The starting design is a nanobody of 124 residues, set against β-strands of the LPS-assembly lipoprotein LptE from Candidatus Pelagibacterales. The structures here are computed, so every effect on binding is a prediction rather than a measurement.

Target sequence: MKNKFFLFFLSLLFLSNCGYKPIYSTKNLNFTIENIEKSNTSLNNKFEKSINSLKNTENDKKINIKIESEKKIKIKSKDSKGNALVFEIEIYLKFTSPNIDNKREKLFLRKITFNNSDDKFKLKQYENELEDILINEIVEDLISYLSSI

Starting binder: QVQLVESGGGLVQPGGSLRLSCAASGFKLSWFTLGWFRQDPGKEREFVAALKWSDGSTAYADSVKGRFTISRDNAKNTLYLQMNNPKPEDTAVYYCARADTNDNVYSADGYDYWGQGTQVTVSS

Backbone model:
Amino acid sequence: MKNKFFLFFLSLLFLSNCGYKPIYSTKNLNFTIENIEKSNTSLNNKFEKSINSLKNTENDKKINIKIESEKKIKIKSKDSKGNALVFEIEIYLKFTSPNIDNKREKLFLRKITFNNSDDKFKLKQYENELEDILINEIVEDLISYLSSI
Amino acid sequence: QVQLVESGGGLVQPGGSLRLSCAASGFKLSWFTLGWFRQDPGKEREFVAALKWSDGSTAYADSVKGRFTISRDNAKNTLYLQMNNPKPEDTAVYYCARADTNDNVYSADGYDYWGQGTQVTVSS
Repeated sequence: MKNKFFLFFLSLLFLSNCGYKPIYSTKNLNFTIENIEKSNTSLNNKFEKSINSLKNTENDKKINIKIESEKKIKIKSKDSKGNALVFEIEIYLKFTSPNIDNKREKLFLRKITFNNSDDKFKLKQYENELEDILINEIVEDLISYLSSI
Repeated sequence: QVQLVESGGGLVQPGGSLRLSCAASGFKLSWFTLGWFRQDPGKEREFVAALKWSDGSTAYADSVKGRFTISRDNAKNTLYLQMNNPKPEDTAVYYCARADTNDNVYSADGYDYWGQGTQVTVSS
């Protein structure tokens, strides 16, 4: 008996037990991000917006961070005529702490694949949606990292 | 397009020296760690050395410490492996690779881009 509903519930149980790291509430963080140093790029601005959406500044400890970001799209597979079938989007975030005594840096990366489509307008919209998903995932990774140090 | 191109391999006698080069292009080197791995036919790739490009910090496999030196030339975007006092067991194909996040530099699984390799043969 192959029930999508049953497989969905079973998958949720495994996700909750397999090292899933909870999303931190800004009220539970041991720090507040006060300033974000970045160049004025569309991608950096999206990262800044995502980081700022975690605002609730009840902590007294304030930190400044520097970010740099890059998006790459590559062809993952092709058909027999050489036409792209599957793309991969990669998003990188380079974090640097500019603090004098505790300089830190870390590179974050998330990737996702998506199928090519003849509808180029919908393809671009989907690419933008995937970009936003990867940005949010990387921001969660950044917050988790900052909470662990 | 990320490219890593090794050169400088060849035949070397025990106690001699050889320098491998890896020309890197298509990415921001200062964001990444680059490493050298080696592989015998039919075996897994083995870590040799790594260099974090931004600050020049290094790591070495125990088997090569004191004999091999990893270094870089920022002006040429080139990674080097200086192999002093090589032994027959150092015979392998040597690969240049780029780490994906700098978190797992000792394992081949931590590297997402690889060169085609250069053969080093140490005569017995």

Residues are numbered sequentially along each chain, not by an antibody scheme. In the binder's CDR1, W31 lies across target E68, S69, E70, Y92, K94 and L107, F32 rests on Y92 and L107, and the G26 backbone hydrogen bonds to K72. In CDR2, K52 and S54 both engage target E105. From CDR3, R98 and Y113 hydrogen bond to target Y92 and K74 respectively, D100 touches L109, and D103 forms a salt bridge with K106.

Each mutation is made in the binder, and each candidate is built from and compared with the reference, the best design so far.

## Candidate 1: position 102

Problem: How would N to I at position 102 change the predicted interaction with the target?

Solution: It would weaken it greatly. Binder N102, in CDR3, only grazes target L107, yet with isoleucine there is no reliable modeled pose. So small a contact doesn't explain the loss. The starting design remains the reference.

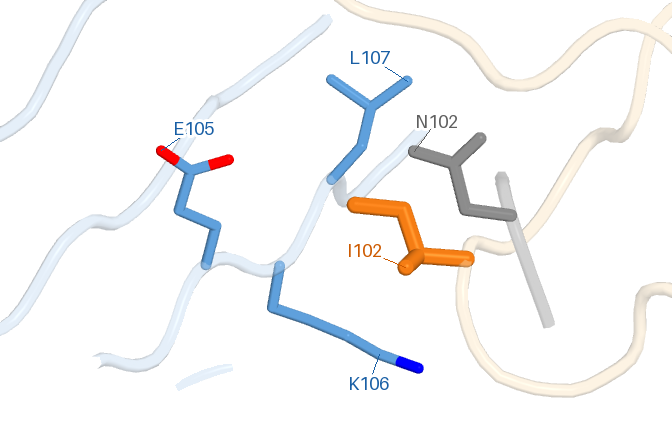
N to I at position 102 near target E105, K106 and L107, with the old side chain gray, the new one orange and target residues blue. Dashes in these pictures mark polar contacts in a single prediction; the description keeps to bonds found in a majority of the models.

## Candidate 2: position 104

Problem: Is N to P at position 104 a predicted gain, loss or neutral change for binding?

Solution: A gain. Neither residue keeps up any contact with the target, but binder N102 now hydrogen bonds to the backbone of target L107, while R98 lets go of target Y92. Proline restricts the backbone and may settle CDR3 into a useful shape. This becomes the reference.

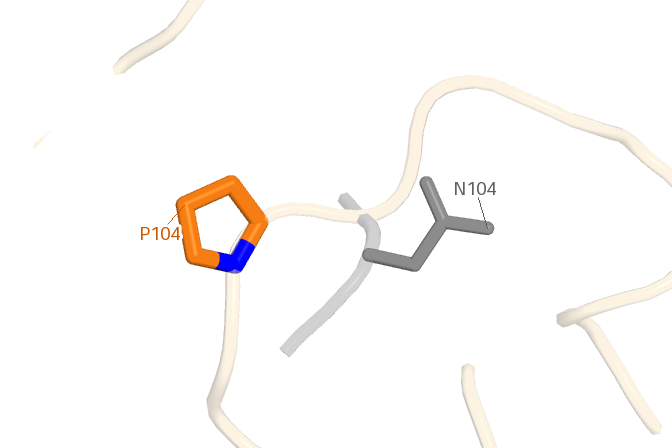
N to P at position 104, with no target residue near enough to draw.

## Candidate 3: position 98

Problem: Would R to L at position 98 leave the binder predicted to bind any differently?

Solution: Yes, much more weakly. Binder R98 sits near the like charge of target K72, so removing it might seem helpful, but leucine yields no dependable pose. Arginine may support CDR3 in a way its target contacts don't reveal. R98 stays.

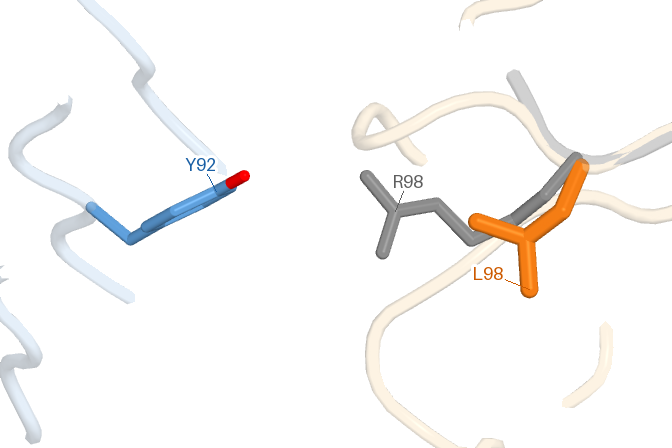
R to L at position 98 beside target Y92, with the variant laid onto the reference's pose.

## Candidate 4: position 28

Problem: Should K to R at position 28 be expected to gain binding?

Solution: No, it is predicted to be about neutral. Binder K28, in CDR1, brushes target E70, whereas arginine forms a salt bridge with E68. Exposed charge pairs often add little, because water already accommodates both partners. The reference keeps K28.

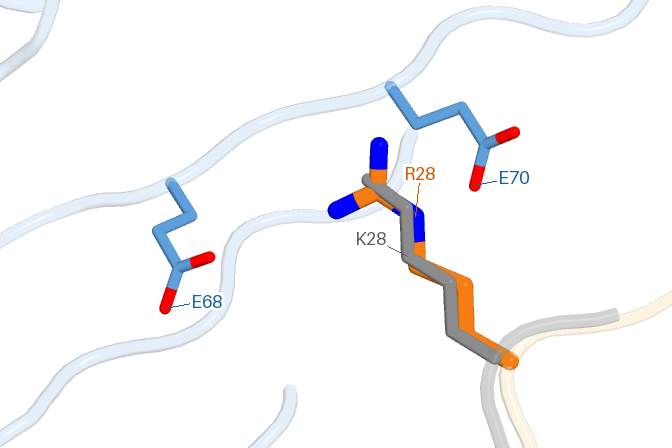
K to R at position 28, with target E68 and E70.

## Candidate 5: positions 100, 102 and 109

Problem: With D to N at position 100, N to I at position 102 and D to S at position 109, is the candidate a stronger or weaker predicted binder?

Solution: Stronger. Binder N100 still rests on target L109 but lacks the aspartate's salt bridge to K111. Binder I102 packs against target E105, giving up the asparagine's contact with K106 and its bond to the L107 backbone. Binder position 109 stays clear of the target. Elsewhere, binder R98 regains target Y92, and D103 loses its bridge to K106.

No single mutation can take the credit, but I102, so costly in the starting design, evidently fits this altered loop. All three are carried forward.

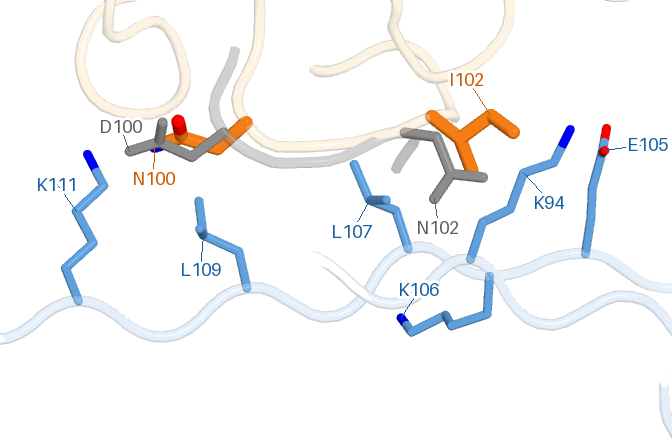
N to I at position 102 and D to N at position 100, with target K94, E105, K106, L107, L109 and K111.

## Candidate 6: position 26

Problem: What would G to T at position 26 do to the modeled interaction?

Solution: It would strengthen it. The glycine's backbone bond to target K72 disappears, and threonine makes no lasting contact of its own. Its neighbor, binder F27, now packs against target E70, K72 and Y92. Being less flexible, threonine plausibly shapes CDR1 to present that ring. T26 joins the reference.

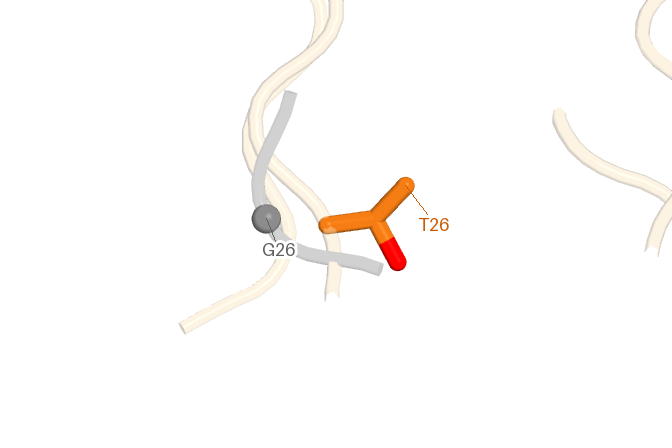
G to T at position 26, with no target residue within drawing range.

## Candidate 7: position 113

Problem: Does Y to P at position 113 count as a gain, a loss or neutral for predicted binding?

Solution: A large loss. Binder Y113, at the end of CDR3, hydrogen bonds to target K74 and E90. Proline's side chain can make neither bond, and no convincing pose emerges. This version of the loop may depend on those bonds. The reference is unchanged.

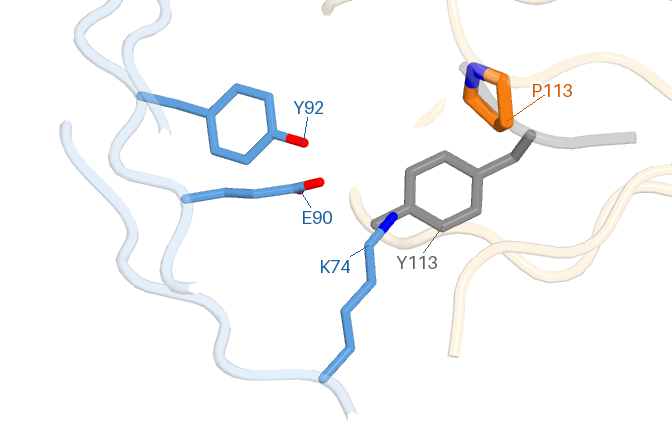
Y to P at position 113, with target K74, E90 and Y92.

## Candidate 8: positions 101 and 113

Problem: Would T to A at position 101 with Y to V at position 113 alter predicted binding?

Solution: Yes, it would be far weaker. Binder T101 only skims target L107, while valine cannot replace the tyrosine's bonds to K74 and E90. The pose is again unreliable. Losing the tyrosine is a reasonable suspect, though the two effects can't be separated. Neither mutation is kept.

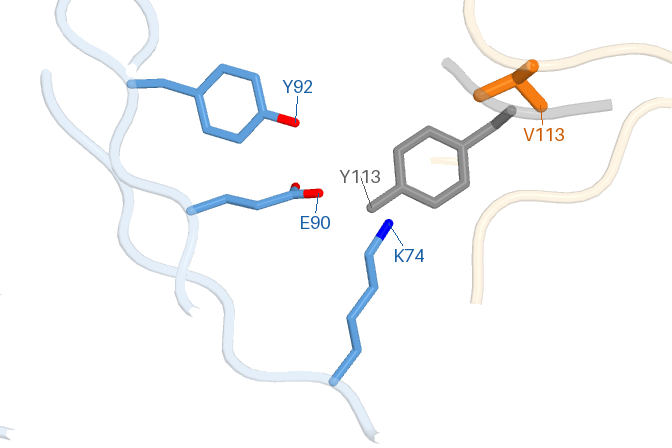
Y to V at position 113, with target K74, E90 and Y92.

## Candidate 9: positions 110 and 113

Problem: Should G to E at position 110 with Y to P at position 113 be considered a gain-of-binding variant?

Solution: Yes, it is predicted to gain binding. Binder position 110 has no stable target contact before or after, and P113 gives up the bonds to target K74 and E90. Binder D103 also comes near the like charge of target E105. These contacts don't account for the gain.

The only difference from candidate 7 is E110, so that mutation makes the proline workable, perhaps by changing how CDR3 folds. Both enter the reference.

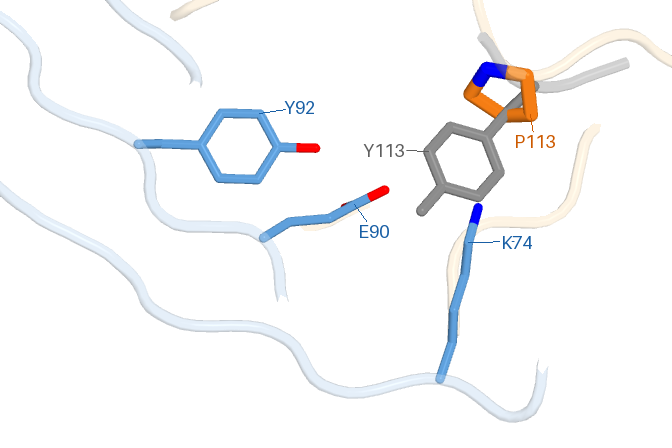
Y to P at position 113, shown with target K74, E90 and Y92.

## Candidate 10: position 27

Problem: Is F to I at position 27 expected to bind more strongly or more weakly than the reference?

Solution: More weakly. Binder F27 covers target E70, K72 and Y92, while isoleucine reaches only Y92. A flat ring probably spans the hydrocarbon stems of those charged side chains better. Binder K28 gains a salt bridge to target E70, but that doesn't make up the difference. F27 stays.

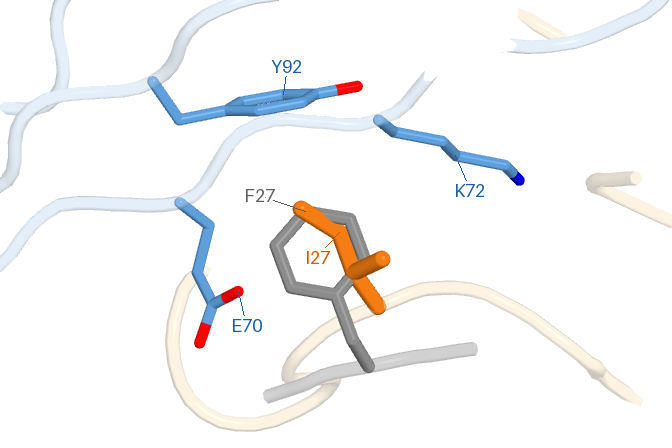
F to I at position 27, with target E70, K72 and Y92.

## Candidate 11: positions 27 and 102

Problem: How would F to Y at position 27 with I to T at position 102 affect the predicted interaction?

Solution: It would weaken it sharply. Binder Y27 loses target Y92 and scarcely meets E70 and K72. In the current reference, I102 packs against target K94, E105, K106 and L107, whereas threonine only grazes the last three. Binder K28 also slips off target E70. Both mutations put a hydroxyl into a nonpolar contact, and either could be responsible. Neither is adopted.

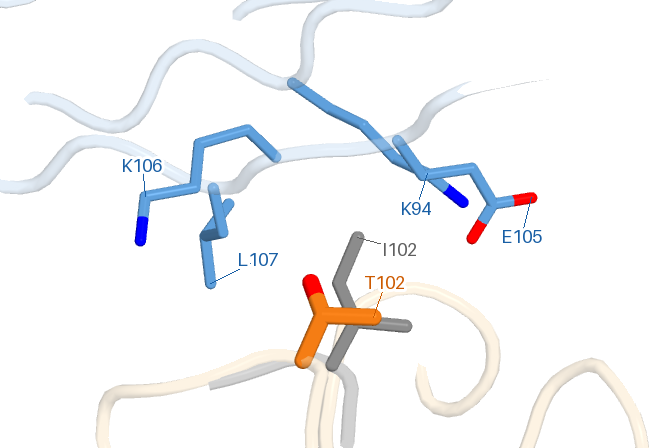
I to T at position 102, with target K94, E105, K106 and L107.

## Candidate 12: position 31

Problem: Gain, loss or neutral: what is the binding prediction for W to Y at position 31?

Solution: A large loss. Binder W31 stretches over target E68, S69, E70, Y92, K94 and L107, and tyrosine leaves the complex without a trustworthy pose. One ring is probably too small for a patch that tryptophan covers with two. W31 stays.

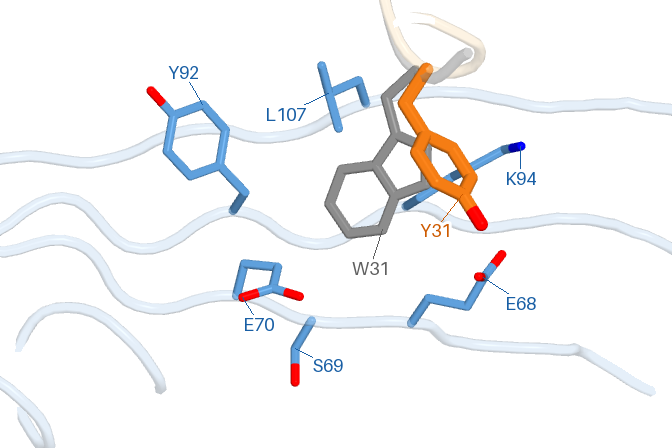
W to Y at position 31, laid onto the reference's pose, with target E68, S69, E70, Y92, K94 and L107.

## Candidate 13: positions 32, 52 and 102

Problem: Would F to Y at position 32, K to R at position 52 and I to V at position 102 change predicted binding?

Solution: Yes, it would be much weaker. Binder Y32 still rests on target Y92 and L107, and R52 preserves the salt bridge to E105, but the shorter V102 touches only E105. The pose shifts, separating binder K28 from target E70 and R98 from Y92. Reduced packing at position 102 may contribute, though no mutation is tested alone. The reference stands.

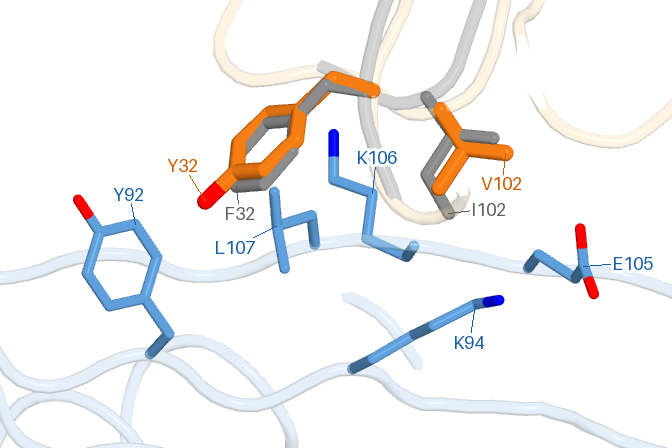
I to V at position 102 and F to Y at position 32, with target Y92, K94, E105, K106 and L107.

## Candidate 14: positions 27 and 32

Problem: Should F to Y at both positions 27 and 32 be expected to gain binding?

Solution: No, it is predicted to lose a great deal. Binder Y32 keeps target Y92 and L107, but Y27 retains just a glancing touch on E70. Binder R98 comes near the like charge of target K72, and D112 loses a salt bridge to K111. Y27 packs poorly here as in candidate 11, suggesting its hydroxyl doesn't fit, although Y32 may share the blame. Both phenylalanines stay.

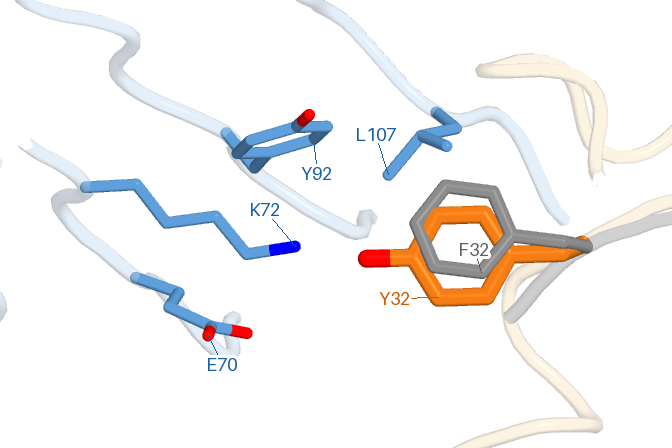
F to Y at position 32, with target E70, K72, Y92 and L107.

## Candidate 15: position 31

Problem: Does W to M at position 31 make a stronger or weaker predicted binder?

Solution: Far weaker. The tryptophan's broad contact, from target E68 across Y92 to L107, gives way to no credible pose. Methionine is hydrophobic but narrow and flexible. Together with the tyrosine result, this suggests the site needs a large, flat surface. The reference keeps W31.

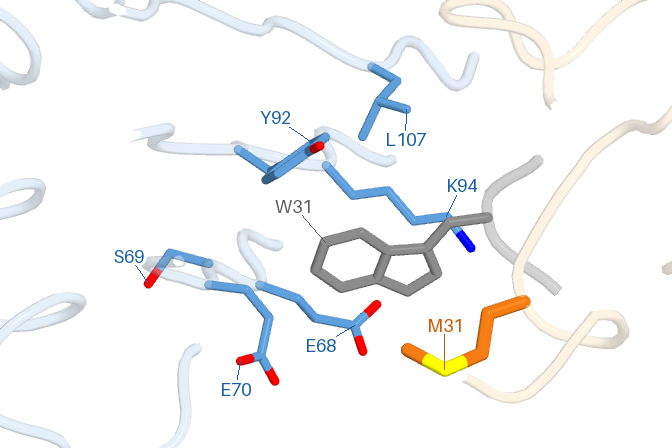
W to M at position 31, laid onto the reference's pose, with target E68, S69, E70, Y92, K94 and L107.

## What this target wants

The best design is candidate 9, with a confidently modeled interface and far better predicted binding than the start. It carries T26, N100, I102, P104, S109, E110 and P113.

Final binder: QVQLVESGGGLVQPGGSLRLSCAASTFKLSWFTLGWFRQDPGKEREFVAALKWSDGSTAYADSVKGRFTISRDNAKNTLYLQMNNPKPEDTAVYYCARANTIDPVYSASEYDPWGQGTQVTVSS

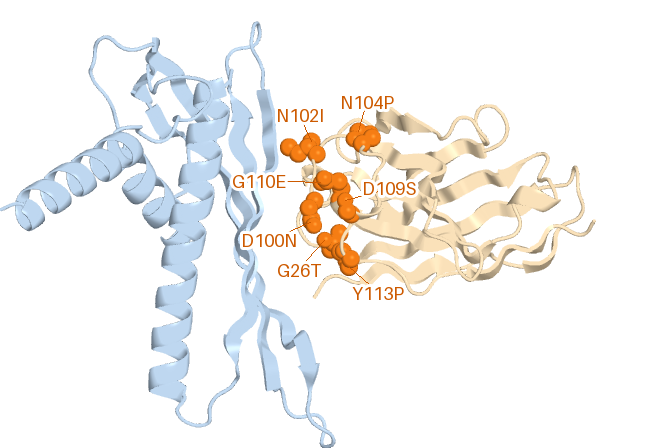
The whole final complex, with the target pale blue, the binder pale orange and side chains that differ from the start as orange spheres.

The predictions favor aromatic packing around target Y92 and L107, extending over nearby glutamate and lysine stems. In the binder, that means tryptophan at 31 and phenylalanine at 27, alongside F32, whose replacement is never tested alone. In the remodeled CDR3, isoleucine at 102 covers target K94 and E105 through L107, more than valine or threonine manages.

Around this core, the favored design keeps binder R98 bonded to target Y92, N100 against L109, and salt bridges from K52 to E105 and D112 to K111. Position 28 accepts lysine or arginine, and the added salt bridges there bring no overall predicted gain.

Loop shape also seems to matter, since binder T26 and P104 each improve predicted binding without a steady target contact. The predictions argue against shrinking W31 or F27, swapping R98 for leucine, and combinations that put tyrosine at 27 or 32. They also caution against moving CDR3 mutations out of context: I102 is favored only in the altered loop, and P113 only with E110.